Redesigning a minibinder against an HTH cro/C1-type domain-containing protein

The target is an HTH cro/C1-type domain-containing protein from Pseudomonadota: MHLRLIMEIHDKIRVMREINQWSQEDMAEKLDMSPTGYAKIEHGKTNLTIEKLKQIAQIFNIDVVELIASQDKSFFFSIGDNTNNHNYIVPNQALAMENEKLRLLLEAKENEIGALKEIITLLKSQAK

The starting binder is: NEEIEKIVEQIVEVGEKMIEEKKKGGDVSELIDAINDLLDKLDEPIENNPEMDPELKRKLYKALLRLIFSIEAQLELIEEENENQ

Co-folded model of the target and the binder:
């Protein structure tokens, strides 16, 4: 298990699958796609739509913003079919991203405290 | 187990320093490297601990991942705020 601060999306997806002890076939079934198609996602060989990213986030019970945090802005131009007509569907996406960032800030504050407490609890139980 | 606790405490401390430095508009590249070095040091003590059952290992990795996501989210939000100032 190779955890890193600032991970690529495909690595985040792989790590979350491995933590849940799911096979690539299990994930493919959950996403209603072929195992070969899913394997391409984990190897970073497929551009993901925002709809697919939301499906993946739902399966892992996380916010889609947690998957896309720390990606550069060029990623957003590549994830939607709407980029052909309007690379800047920015008014609607910017508003959605602002709401997601506010929600993520509130969750991050709570998750940081919870994660620290959980880590401390696990380490204390191990010491016995 | 004491080694794991110490490394986790260091990760938390570097993460807090990183958030503070980012708020000042500073460069956090070295602090990112420091966290990643500490995360790398955790793998062997966790995997080479035969008394840690698989469920406990999974919970520990999940908690570490939540911490990583929290740090990333805070860095992104602070960068956005800094660009608007």
């Amino acid at each position: 298990m190779h955890l890193r601060l600032i991970m690529e999306i495909h690595d985040k997806i792989r790590v979350m699958r491995e933590i849940n002890q799911w096979s690539q076939e299990d994930m493919a079934e959950k996403l209603d796609m072929s195992p070969t198609g899913y394997a391409k996602i984990e190897h970073g060989k497929t551009n993901l739509t925002i709809e697919k990213l939301k499906q993946i986030a739902q399966i892992f019970n996380i916010d889609v913003v947690e998957l896309i945090a720390s990606q550069d802005k060029s990623f957003f131009f590549s994830i939607g079919d709407n980029t052909n007509n309007h690379n800047y569907i920015v008014p609607n996406q910017a508003l959605a991203m602002e709401n997601e960032k506010l929600r993520l800030l509130l969750e991050a504050k709570e998750n940081e405290i919870g994660a620290l407490k959980e880590i401390i609890t696990l380490l204390k139980s191990q010491a016995k | 187990n004491e080694e794991i606790e110490k490394i986790v405490e260091q990760i938390v401390e570097v993460g807090e320093k990183m958030i503070e430095e980012k708020k000042k508009g500073g460069d956090v590249s070295e602090l990112i490297d420091a966290i990643n070095d500490l995360l790398d040091k955790l793998d062997e003590p966790i995997e080479n601990n035969p008394e840690m059952d698989p469920e406990l290992k999974r919970k520990l990795y999940k908690a570490l991942l939540r911490l990583i996501f929290s740090i990333e989210a805070q860095l992104e939000l602070i960068e956005e705020e800094n660009e608007n100032q």

All structures and binding outcomes here are computed predictions, not assay results.

Binding with E5W/V8W/R66M is predicted to worsen sharply, and the variant cannot be placed reliably on the target. In the starting binder, V8 on helix 1 sits against target I119, E5 grazes L123, and R66 on helix 3 pairs with target E118. The tryptophans may be too bulky, and methionine cannot keep the salt bridge. The starting design remains the parent.

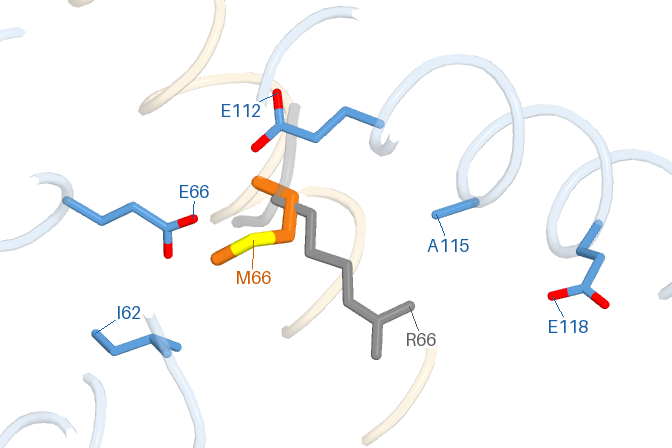
R66M near target E66 and E118, with the old side chain gray, the new one orange and target residues blue. Here and below, any dashes link polar atoms that lie close in one sampled model; only those that persist from model to model count as bonds in the text.

With F69M/E72Q/Q74R, all on helix 3, the modelled complex seems more tightly bound, and this variant becomes the parent. M69 stays against target K12 and E66 but leaves M16. Q72 gives up a salt bridge to target K12 and shifts its hydrogen bond from the backbone of I6 to that of M7. R74 turns a hydrogen bond with target E112 into a salt bridge and lies along L105, A108 and K109. That reach plausibly helps despite the like charge of K109, though its contribution is not isolated.

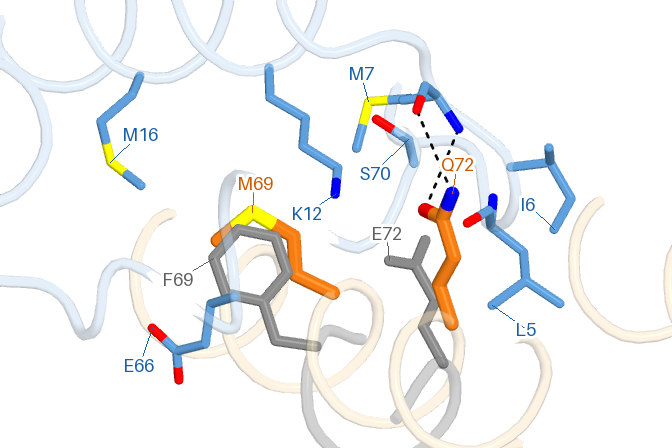
E72Q and F69M among target I6, M7, K12 and M16.

M69K/S70R/I71K falls among the strongly affinity-reducing variants in the prediction. On paper it looks attractive: K69 and R70 form salt bridges with target E66, and K71 with E112. But K69 leaves target K12, and K71 puts a charge against target L5, where isoleucine sat. The new pairs probably fail to repay the cost of burying these charges.

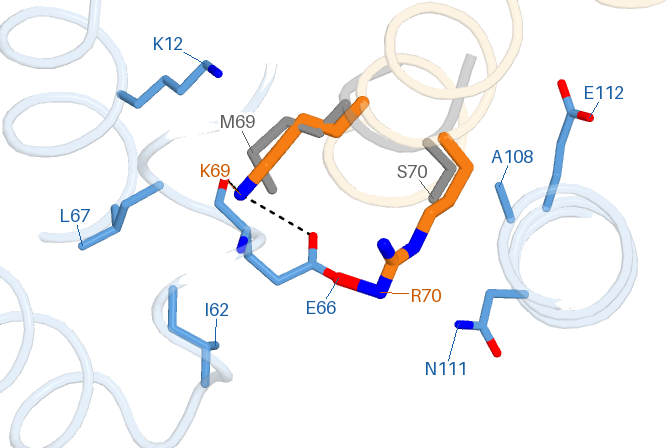
S70R and M69K near target K12, E66 and E112.

The short version for E51M/K59F/L77M is that much worse binding is predicted. Loop position 51 only brushes target Q126 either way. On helix 3, F59 largely loses the lysine's contact with target L122, and M77 keeps target L105 but lets go of L104. These more hydrophobic or more flexible side chains seem simply to fit less well.

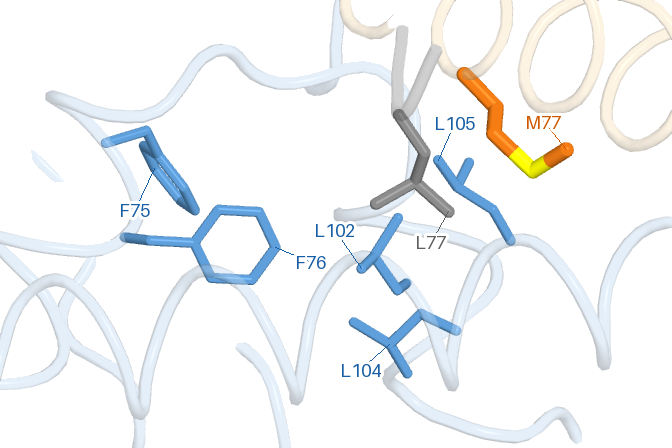
L77M beside target L104 and L105.

Predicted binding worsens with L39V/A73I/E80L. On helix 2, the shorter V39 holds target L3 but no longer reaches R4. I73 adds packing against target V65, E66, A69 and A108, while L80 trades a salt bridge with target K101 for contact with K73 and F77. The extra nonpolar surface apparently does not cover the losses.

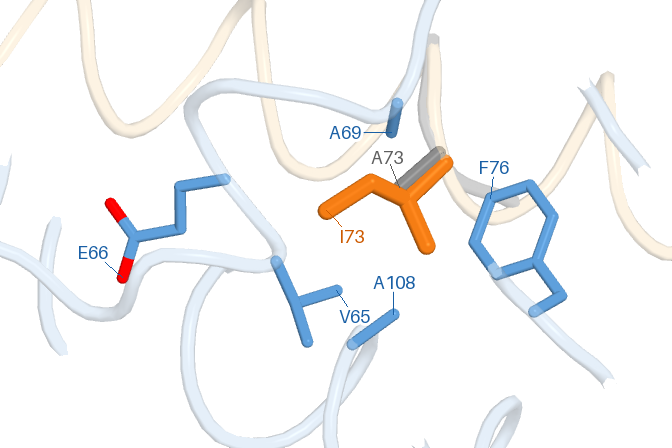
A73I among target V65, E66, A69 and A108.

With L60Q/E76D, the computed complex seems far more loosely bound. Q60 brings a polar amide to a leucine-rich stretch of the target and loses I119. D76 keeps the hydrogen bond to the backbone of target S70 but falls short of A69. Either change could be costly.

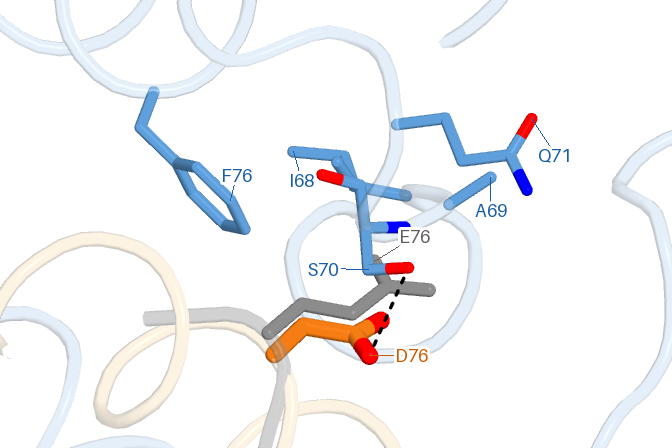
E76D near target A69 and S70.

L75R/L77D is classed as strongly affinity-reducing, with no dependable pose predicted. Binder L75 only skims target I6, but L77 rests on target L104 and L105, where a carboxylate would likely be a poor partner.

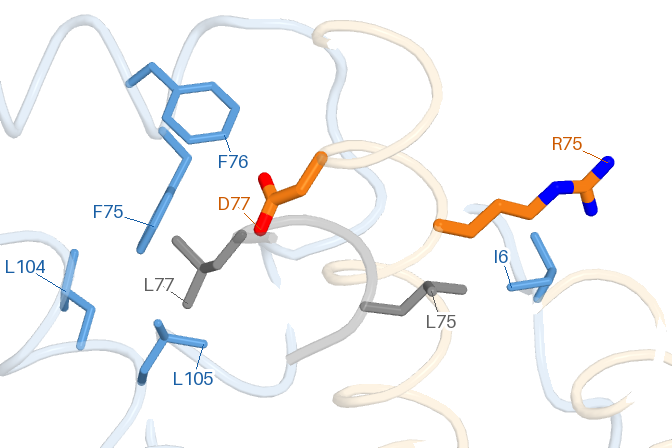
L77D and L75R laid onto the parent's pose, near target I6, L104 and L105.

For D43V/M69R, expect much weaker binding. Position 43 on helix 2 hardly meets the target before or after. R69 loses target E66 and brings its positive charge close to target K12. Together with the earlier lysine variant, this suggests that position 69 is better left uncharged.

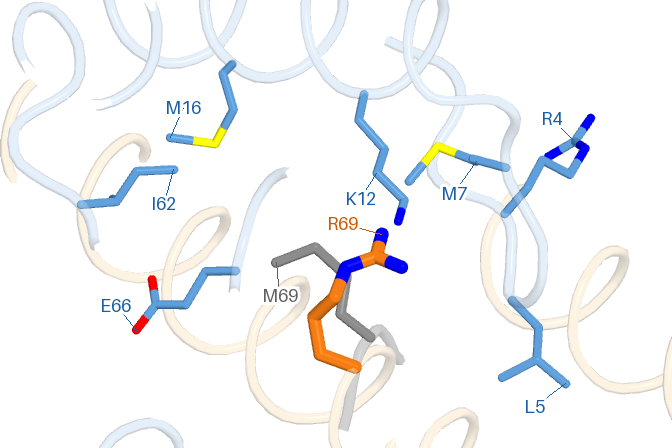
M69R near target K12 and E66.

Binding with I4V/L39V/S70A is predicted to weaken. V4 still touches target L123, but V39 again loses target R4. A70 stays against target N111 and E112 without the hydroxyl that bonded to E66. Trimming these side chains probably sacrifices useful contact.

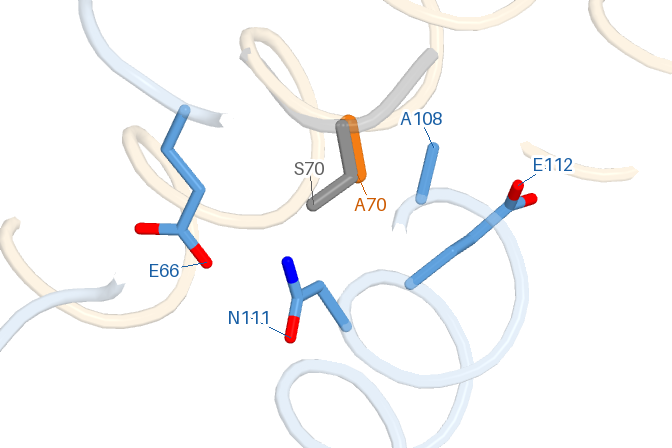
S70A near target E66, N111 and E112.

With R74Q/E76F/L77I, the predicted complex seems more loosely bound. Q74 keeps the arginine's packing but reduces the salt bridge with target E112 to a hydrogen bond. F76 cannot bond to the backbone of target S70, while I77 retains target L104 and L105 and adds K101. The weakened polar contacts are a plausible cause.

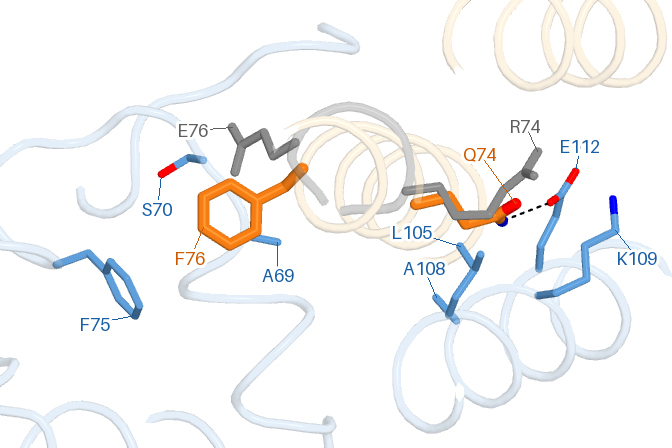
R74Q and E76F with target A69, S70 and E112.

The prediction puts L67F/L77W in the affinity-reducing class. Both rings on helix 3 exchange partners: F67 leaves target I119 for L116, and W77 leaves target L104 for K101 and L102. The salt bridge from binder E16 to target K109 also disappears, so the added bulk may be shifting the helices.

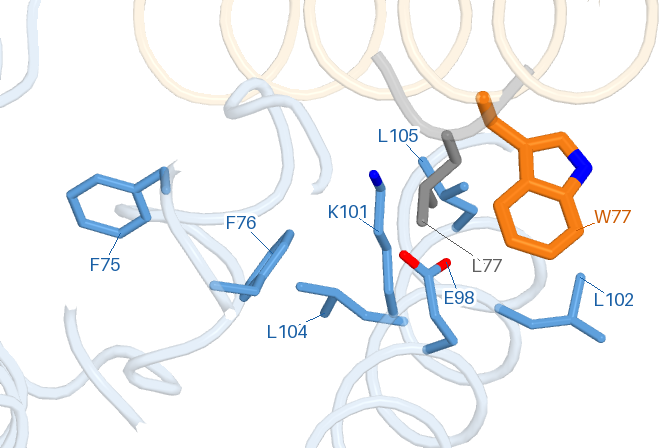
L77W among target K101, L102, L104 and L105.

In short, N1S/E5L is expected to bind better, and it becomes the parent. At the binder's N-terminus, S1 actually loses a hydrogen bond to the backbone of target L123. On helix 1, leucine replaces glutamate against that same residue. The better hydrophobic match may explain the gain, although no new contact appears.

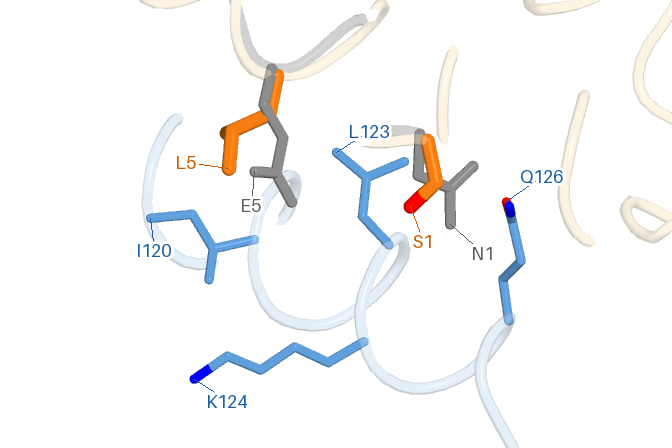
N1S and E5L near target L123 and Q126.

Modelled binding with L39E/L64F/A73E worsens greatly. E39 gains a hydrogen bond to the backbone of target R4 but sets a charge against L3. F64 still meets target I119, while binder V8 loses it, and E73 moves from target V65 to A108. Partly buried carboxylates and crowding by the ring are both possible explanations.

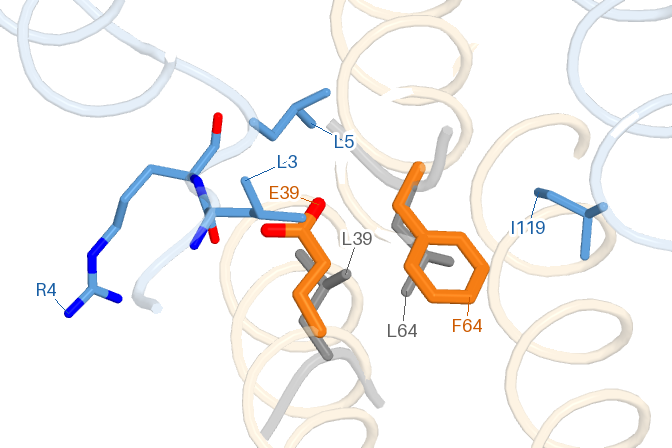
L39E and L64F with target L3, R4 and I119.

With L39T/Q72S, the model suggests a much looser complex. T39 loses target L3 and scarcely reaches R4. S72 bonds to the backbone of target L5 but gives up the glutamine's hydrogen bonds to the M7 backbone and K12, along with packing on I6. Both side chains look too short for the target's N-terminal loop.

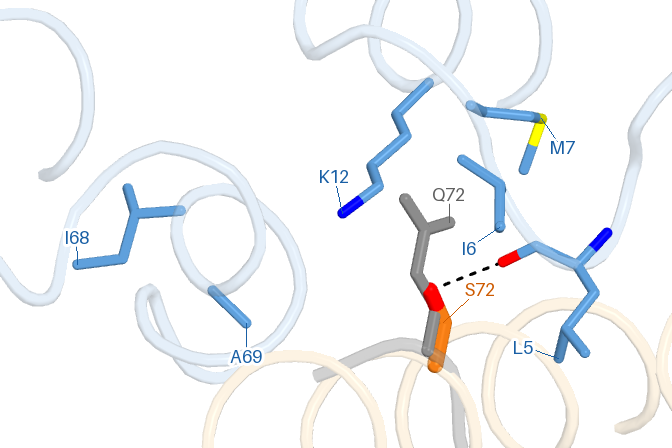
Q72S near target L5, I6, M7 and K12.

L56V/L64I is classed as affinity-enhancing in the prediction and becomes the parent. On helix 3, V56 keeps target L122 and Q126, while I64 touches target L3 as well as I119. Further along, binder E76 gains a salt bridge with target K73. The beta-branched pair may seat the helix better, though neither is tried alone.

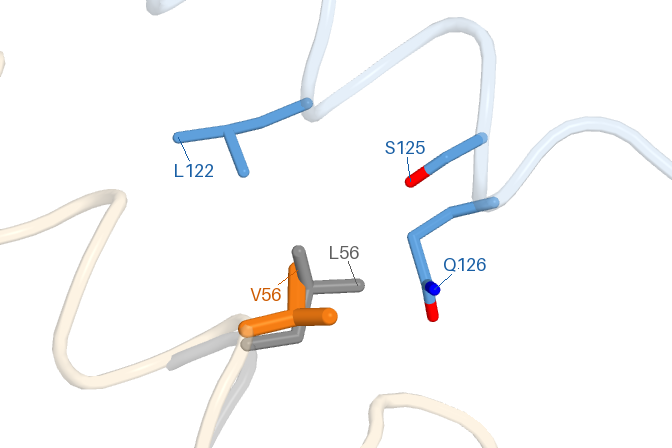
L56V beside target L122 and Q126.

The short version for E51K/E79F is no real change in predicted binding. Position 51 remains at the fringe, by target Q126. Near the end of helix 3, F79 swaps a salt bridge with target K73 for packing on K73, F77 and K101, while binder E80 loses the latter two. The exchange seems to balance, and the parent is kept.

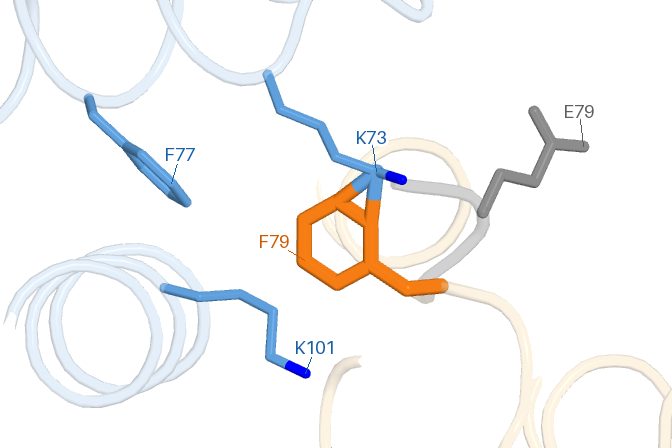
E79F with target K73, F77 and K101.

Binding with S1R/L65A is predicted to worsen sharply. R1 merely grazes the target's C-terminal end, where serine rested on L123. Binder L65 on helix 3 nestles among target L3, M7, V15, M16 and I19, and alanine keeps only L3. Emptying that hydrophobic pocket is the likeliest cause.

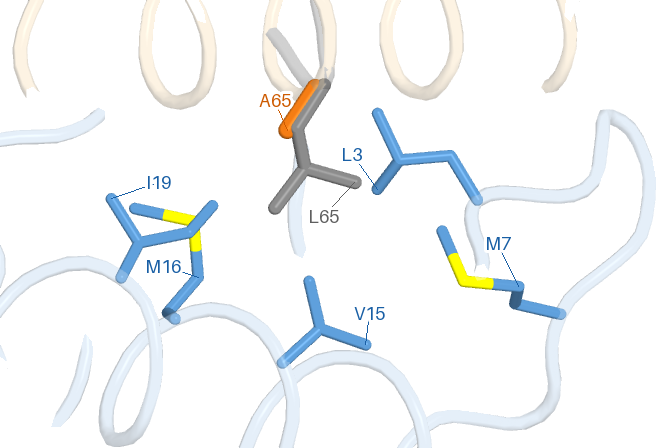
L65A among target L3, M7, V15, M16 and I19.

The best design combines F69M/E72Q/Q74R, N1S/E5L and L56V/L64I. It has a confidently modelled interface and is predicted to bind far better than the start. Its sequence is: SEEILKIVEQIVEVGEKMIEEKKKGGDVSELIDAINDLLDKLDEPIENNPEMDPEVKRKLYKAILRLIMSIQARLELIEEENENQ

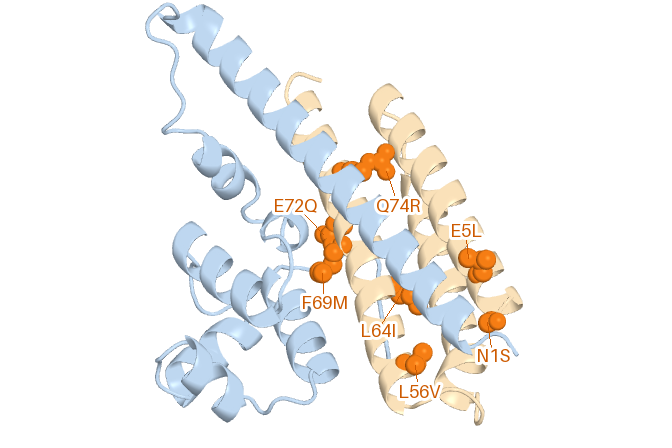
The final complex, with the target pale blue, the binder pale orange and the side chains that differ from the start as orange spheres.

For this target, the predictions favor well-fitted aliphatic side chains, mostly along binder helix 3, though every preference is inferred from combined replacements. Binder L65 fills the pocket around target V15, M16 and I19. Binder L5, V8, V56, L60, I64 and L67 cover the target helix from L116 to Q126, and L77 covers target L104 and L105. On helix 2, position 39 seems to need leucine to cover target L3 and R4 without adding charge.

Around these, the predictions favor uncharged methionine at binder 69 and polar side chains with enough reach: Q72 for the target's M7 backbone and K12, R74 for target E112, and E76 for the target's S70 backbone and K73. Positions 51 and 79 appear tolerant. They disfavor large rings at 5, 8, 64, 67 and 77, positive charges at 69 to 71, carboxylates at 39 and 77, and shorter side chains at 39, 65 and 72. An added salt bridge or hydrophobic contact is no guarantee of better predicted binding when it disturbs the existing fit.